The starting design was a helical minibinder of 67 residues, modelled against a cysteine hydrolase from a Chloroflexia bacterium.

Target sequence: MEDVPLQDLGSLAGPKQTAVVSVDVQRIFTGLPLYPPVDQVLGNLGRFLNESRAFGVPVVIVRIIVAPEVYSSVWQRQFPRHDATWLTQATRNVEYEPGFEPREGDVVLTKHRYSAFIDTPLETILRTRSIRTVVVAGLTTDVCVGSTARDAFQRDFHVITLADCCAEMTRVRHEAALETLADNFGTVCTSPDLVALWRSRRPSAPPEAASIRTRRS

Starting design: SSKFDKILAELLEAAKEGPGITIMYMFFYELRQNPGDDDDDEDDLDAIKDFLQNEDFDELIEFLERR

The two are predicted to dock like this:
Amino acid sequence: MEDVPLQDLGSLAGPKQTAVVSVDVQRIFTGLPLYPPVDQVLGNLGRFLNESRAFGVPVVIVRIIVAPEVYSSVWQRQFPRHDATWLTQATRNVEYEPGFEPREGDVVLTKHRYSAFIDTPLETILRTRSIRTVVVAGLTTDVCVGSTARDAFQRDFHVITLADCCAEMTRVRHEAALETLADNFGTVCTSPDLVALWRSRRPSAPPEAASIRTRRS
Amino acid sequence: SSKFDKILAELLEAAKEGPGITIMYMFFYELRQNPGDDDDDEDDLDAIKDFLQNEDFDELIEFLERR
């Protein structure tokens, strides 16, 4: 992945101008045989969310719930053999994956469509916090992650999609989705590379003794 | 027949109509949430998983039709 290298973003990818959007880490999706294997992706994402919080990077936890009031005939036509309640709180399907529940300080959003921007306050929240760069991760690479990344780019955010923190139905679909995102919708990189960038930009502690001595009147 | 067998029948019909992979994966999820009482049902689930992950949909249809 070399189309827009992470270094080219510079301070725009730094912790002060960045927010993380964790998309749909929920039982119905983690219960699928995804590629890469879900346990590896969840391990990477869990560590990354912890690092993000430690750097003071806002974390937005998003889940999908398509309650009956918003379960349109378009959705029923797309999934004609499934009960309209399959993405509702009447099931365990919509529950957060254990270990991925929102934590204190996280922004918590519920979405009703694939993109986290559709009919949510996400853009307003990001703008209010002066965010320039949106990191997108979660499930699945081409659908909810991909739609969110595409919407973020088209709203003039710089976009980073974390290749090691997303999964899709098959390897071919996962890799094709990442290729399109890297070509047209921002930067695709790994979570360790982004954290390394954040570490390289940490402020130094001020010199203690030198400052006292130079201020001697 | 069991709920597991009903879901398998729905999966077969969905696969024959054209492979909507999301629909088939959601049926797989439903199979896992409604396991059958038979030890052969677990073996069937493992086979279905492999066919789906490799996008071997013709083989999946043949497998389901033979069971």

The binder's second helix lay across the target, with I21, T22 and Y25 through Y29 meeting a largely nonpolar surface that included target I28, L32, P33, F79, W86 and M169. From the first helix, E10 and E17 formed salt bridges with target R81. The third helix reached target P33 through K49 and Q53, and the binder's loop residue E55 paired with target R173.

All structures and binding outcomes described here were computational predictions, with no assay behind them. Each mutant was made from, and compared with, the best design so far, termed the incumbent.

## Mutant 1: F27I and Q53A

Binder F27 rested against target R81 and H82, while Q53 lay on target P33 and hydrogen-bonded to its backbone. With isoleucine and alanine in their places, the design was predicted to bind far worse, and no reliable pose emerged. Losing the aromatic face, the hydrogen bond or both could have been responsible.

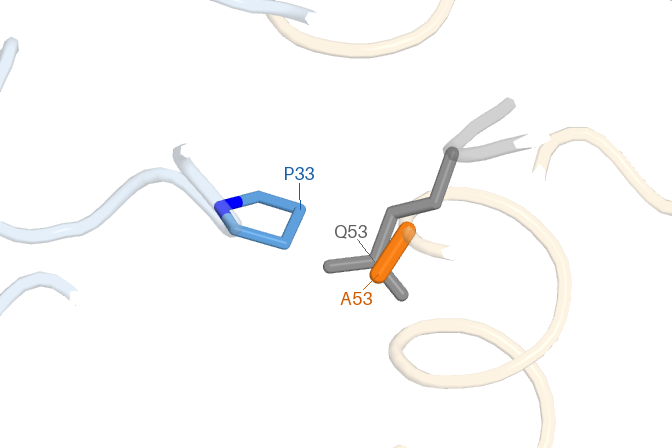
Q53A beside target P33, with the old side chain gray, the new one orange and target residues blue. Only one of the repeated predictions is pictured each time, with dashes for its possible hydrogen bonds; the text goes by what most predictions agree on, which may be fewer bonds.

## Mutant 2: M26F

Phenylalanine replaced binder M26, which nestled among target I28, H82 and W86. Predicted binding was essentially unchanged. The ring kept those neighbours and added target F29 and L32, suggesting that this hydrophobic recess accepted a phenyl group without rewarding it. Methionine was retained.

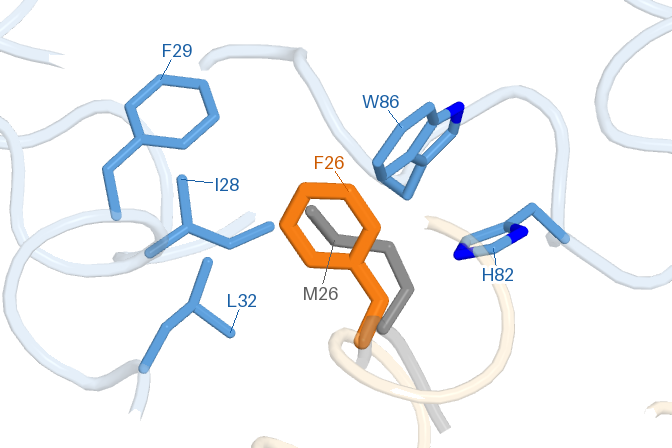
M26F among target I28, F29, L32, H82 and W86.

## Mutant 3: I21L

Binder I21, in contact with target M169 and R173, was exchanged for its isomer leucine. The mutant drew level with the incumbent in silico and was not kept. Leucine met the same residues, although binder E55 lost its hydrogen bond to target T170. The exact branching of the side chain apparently mattered little.

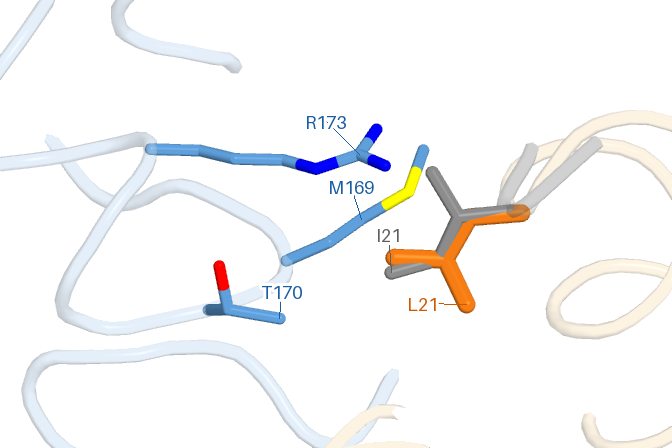
I21L with target M169, T170 and R173.

## Mutant 4: F27M and F28M

Methionine replaced both binder F27, against target R81 and H82, and F28, against target P33. The pair underperformed severely in silico, leaving the binder without a dependable placement. Methionine is hydrophobic but lacks a flat, rigid face, which one or both positions may have needed.

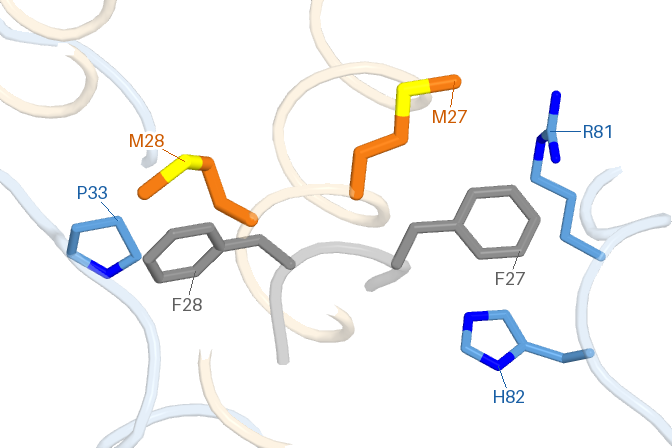
F27M and F28M with target P33, R81 and H82.

## Mutant 5: Y25M and F28Y

Binder Y25 touched target L32, P33 and M169, hydrogen-bonding to the backbone of the last, and F28 leaned on P33. Changed to methionine and tyrosine respectively, they gave a design that was predicted to bind better and became the incumbent. M25 kept the packing without the hydrogen bond, and Y28 stayed on P33, while binder T22 left target F79. The contacts did not explain the gain or assign it to either substitution.

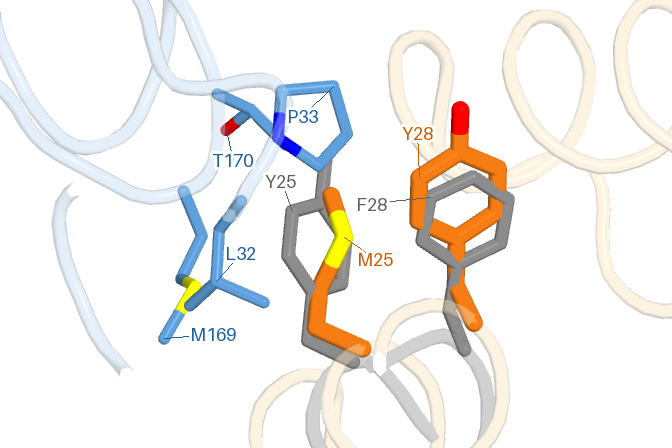
Y25M and F28Y with target L32, P33, M169 and T170.

## Mutant 6: M25N and E55Q

Asparagine replaced binder M25, which lay against target L32, P33 and M169. Glutamine replaced E55, which hydrogen-bonded to target T170 and formed a salt bridge with R173. This mutant underperformed in silico. N25 no longer reached L32, and Q55 merely rested on T170. A shorter, polar side chain in a hydrophobic patch and the loss of a charge pair were both plausible costs.

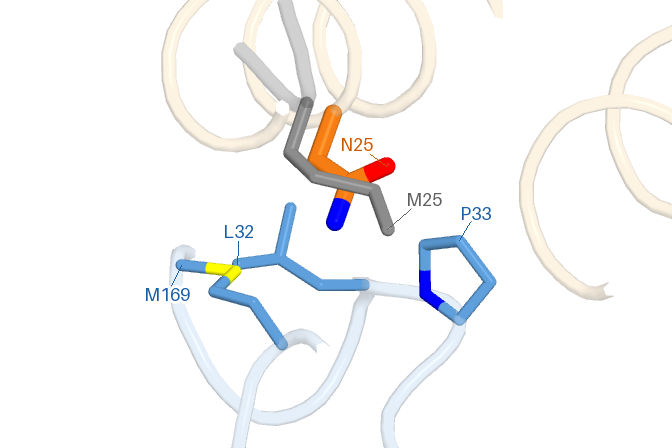
M25N beside target L32, P33 and M169.

## Mutant 7: E13K and R32Y

Binder E13, which grazed target R81, became lysine, and binder R32, hydrogen-bonded to the backbone of target G31, became tyrosine. Worse binding was predicted. K13 still skirted R81, now with a like charge, and Y32 brushed G31 without the hydrogen bond. Either change might have hurt.

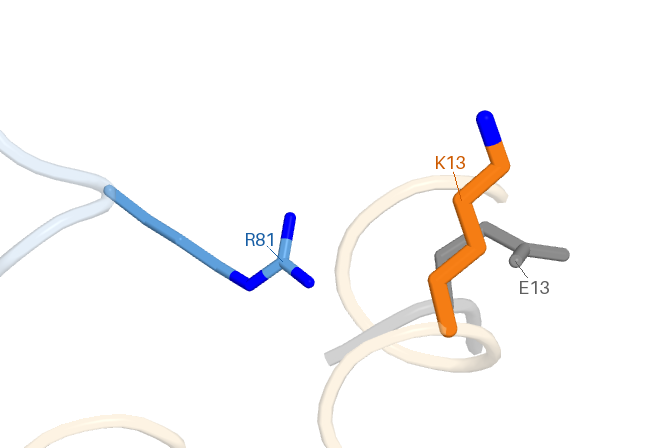
E13K near target R81.

## Mutant 8: Y28R and Y29W

Arginine took the place of binder Y28, which sat on target P33. Tryptophan replaced Y29, which contacted target I28, G31 and L32 and hydrogen-bonded to N93. The design was predicted to bind much worse and could not be placed with confidence. Arginine removed a ring from the proline, while tryptophan added bulk and lacked the hydroxyl, so there was more than one possible cause.

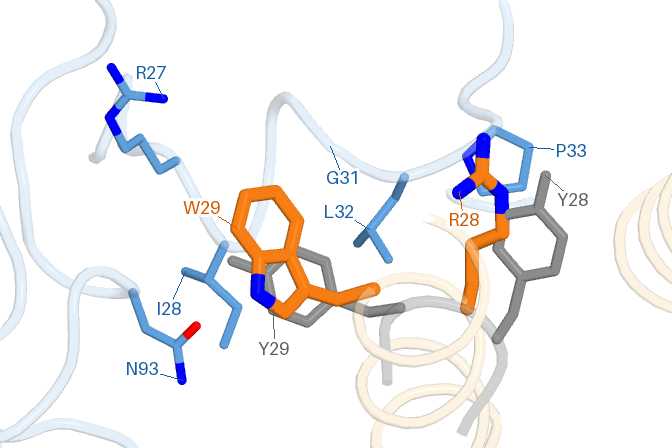
Y28R and Y29W with target R27, I28, G31, L32, P33 and N93.

## Mutant 9: E13D

Aspartate shortened binder E13, which made only glancing contact with target R81, by one methylene. The mutant underperformed by a wide margin in silico, with no trustworthy pose. So marginal a contact did not account for this. Aspartate favors helices less than glutamate does and may have unsettled the first helix.

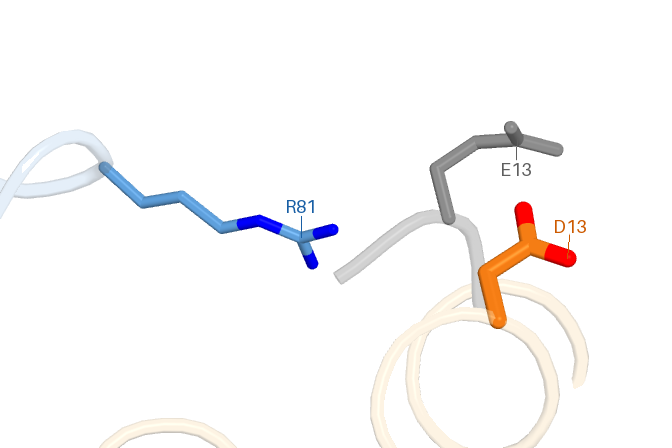
E13D near target R81.

## Mutant 10: P19R

Binder P19, in the loop before the second helix, had no consistent contact with the target. With arginine there, the design outperformed the incumbent in silico and succeeded it. R19 hydrogen-bonded to the backbone of target Q78 and lay against P80, so its length probably extended the interface onto that loop. Binder T22 regained target F79 and E30 met W86, although E17 lost its salt bridge with R81 and M26 left H82.

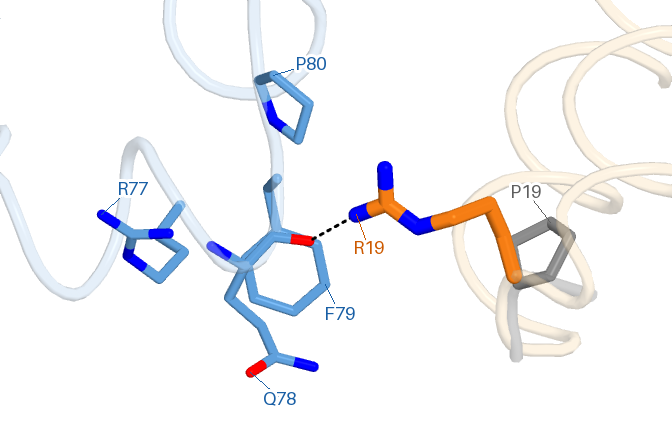
P19R with target R77, Q78, F79 and P80.

## Mutant 11: E10T and I21T

Threonine replaced both binder E10, by then only loosely touching target R81, and I21, which sat against M169 and R173. The result was predicted to bind worse. T10 settled on R81, but T21 drew back from its partners, and binder E55 lost its hydrogen bond to target T170. Since leucine had been tolerated at position 21, threonine may have been too small and polar, though E10T could also have contributed.

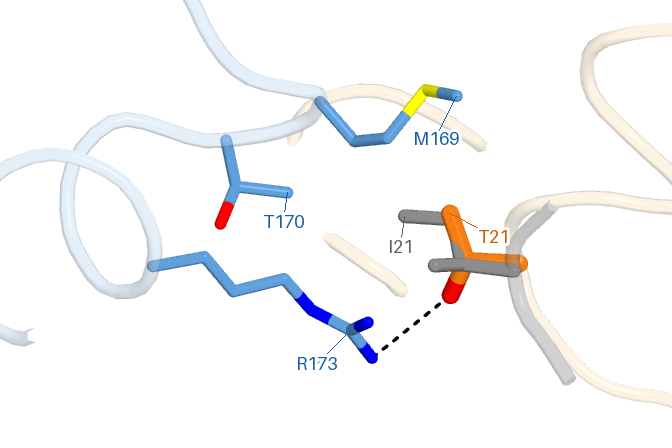
I21T with target M169, T170 and R173.

## Mutant 12: M26W and L52Q

Binder M26, packed against target I28, F29 and W86, became tryptophan, and L52, at the fringe of target T170, became glutamine. In silico, the mutant underperformed. The pose shifted, with W26 moving to target R81 and H82 and hydrogen-bonding to the R81 backbone, while Q52 bonded to the M169 backbone. Binder R19, I23 and M25 lost target P80, F79 and P33 respectively. The indole may have been too large for a recess that had accepted phenylalanine, although it was not tested alone.

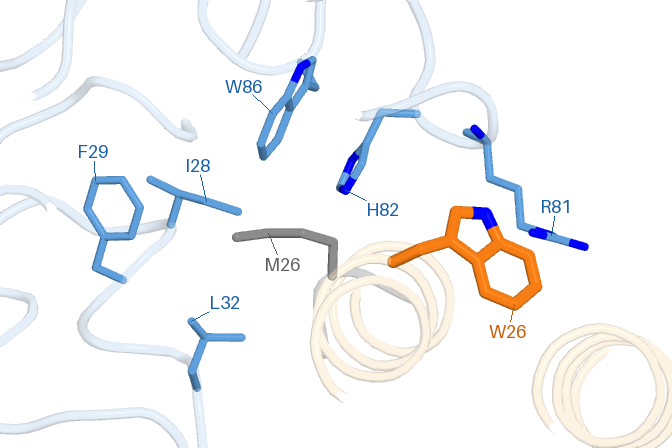
M26W with target I28, F29, L32, R81, H82 and W86.

## Mutant 13: F27Y

Tyrosine added a hydroxyl to binder F27, which in this incumbent lightly touched target W86. The prediction hardly moved, and phenylalanine stayed. Y27 sat more firmly on W86 but gained no hydrogen bond, suggesting that either ring would serve.

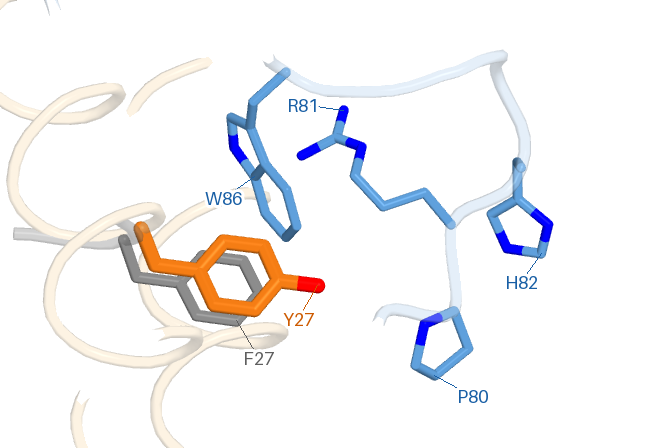
F27Y with target P80, R81, H82 and W86.

## Mutant 14: E30Q

Binder E30, lying against target W86, was neutralized to glutamine. The mutant was predicted to bind worse. Q30 kept the W86 contact, while binder T22 lost target F79. As the shape had changed little, the negative charge probably mattered, perhaps through attraction to nearby target R81.

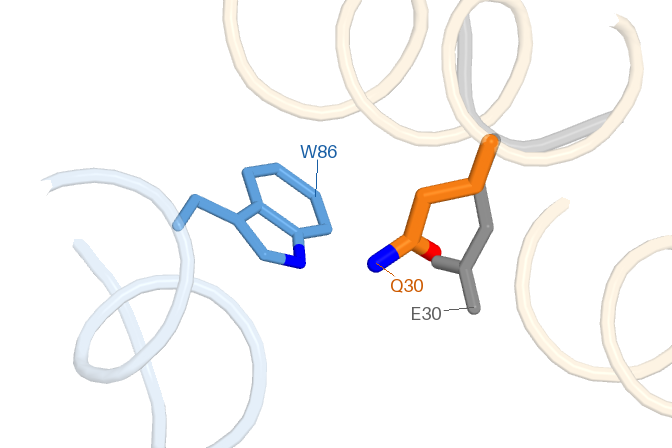
E30Q beside target W86.

## Mutant 15: R32E and K49P

Glutamate replaced binder R32, now only skimming target G31, and proline replaced K49, which rested on target P33. This combination underperformed heavily in silico. E32 made no lasting contact, P49 remained on P33, and binder Y29 lost its packing against target N93. Proline, lacking a backbone NH, may have distorted the third helix, but the charge reversal was an equally open explanation.

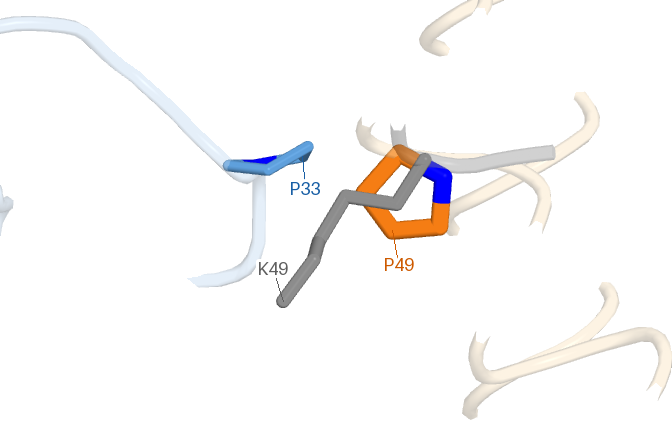
K49P beside target P33.

## Mutant 16: E30D and K49V

Binder E30, against target W86, became aspartate, and K49, against target P33, became valine. Better binding was predicted, and both substitutions were carried forward. D30 formed a salt bridge with target R81 and a hydrogen bond with W86, which also bonded to the backbone of binder M26. V49 stayed on P33, while binder R19 exchanged the backbone of target Q78 for that of R77. The shorter acid seemed better positioned, though valine's nonpolar surface may also have helped.

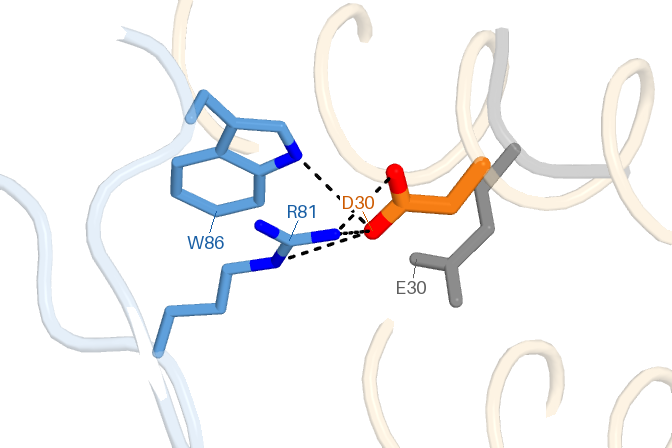
E30D with target R81 and W86.

## Mutant 17: R32Q and Q53H

Binder R32, which no longer held a stable contact, became glutamine, and Q53, hydrogen-bonded to the backbone of target P33, became histidine. The design was predicted to bind substantially worse. Q32 grazed target G31 and P33, while H53 kept the P33 bond, touched Y35 and made a backbone-to-backbone hydrogen bond with R171. However, binder R19 lost target R77, and T22 and I23 lost F79. Gains at one edge may have pulled the binder from the other.

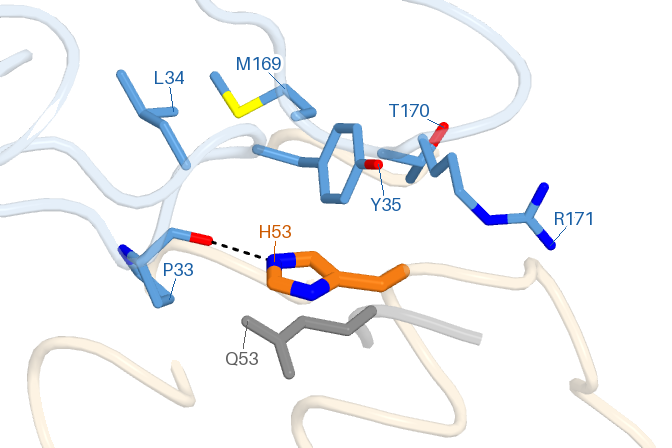
Q53H with target P33, L34, Y35, M169, T170 and R171.

## Mutant 18: M26F and R32Q

Phenylalanine replaced binder M26, which contacted target I28, F29 and W86 and bonded to W86 through its backbone. Glutamine replaced the unengaged binder R32. The mutant underperformed in silico. F26 added target L32 but lost the backbone bond, Q32 brushed G31, and binder T22 and I23 lost target F79 and P80 respectively. The earlier neutrality of M26F cast suspicion on R32Q, but that test had preceded D30 and the W86 hydrogen bonds.

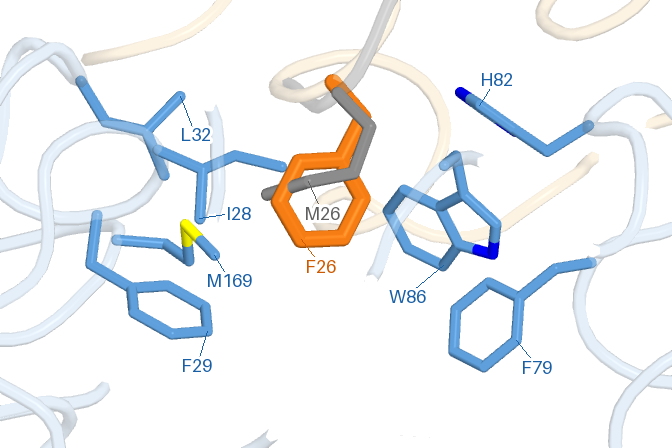
M26F with target I28, F29, L32, F79, H82, W86 and M169.

## The final design and the target's preferences

Mutant 16 was the best design overall. Carrying P19R, Y25M, F28Y, E30D and K49V, it was predicted to bind far better than the starting design, with a confidently modelled interface.

Final design: SSKFDKILAELLEAAKEGRGITIMMMFYYDLRQNPGDDDDDEDDLDAIVDFLQNEDFDELIEFLERR

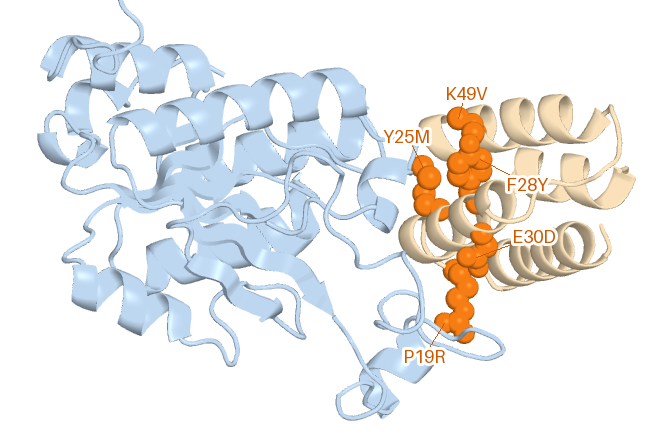
The final complex, with the target pale blue, the binder pale orange and side chains that differ from the start as orange spheres.

The predictions favored a hydrophobic second helix as the core of the interface. This meant isoleucine or leucine at binder position 21 against target M169 and R173, methionine at 25 against L32, P33 and M169, and methionine at 26 against I28, F29 and W86. Aromatic rings were favored at 27 beside target W86, at 28 on P33 and at 29 along I28, G31 and L32, although the rings were removed or enlarged only in paired substitutions.

Around that core, the predictions favored arginine at binder position 19 to reach the target's R77–P80 loop, and an acid at 30, with aspartate engaging R81 and W86. Binder T22 and I23 covered target F79, V49 and Q53 held P33, and E55 paired with R173.

The clearest changes to avoid were aspartate at binder position 13 and glutamine at 30, each unfavorable alone. Paired substitutions also argued against small polar residues at 21 and 25, tryptophan at 26 or 29, and proline at 49. Every mutant that replaced binder R32 underperformed in silico, so the predictions favored keeping that arginine despite its sparse contacts.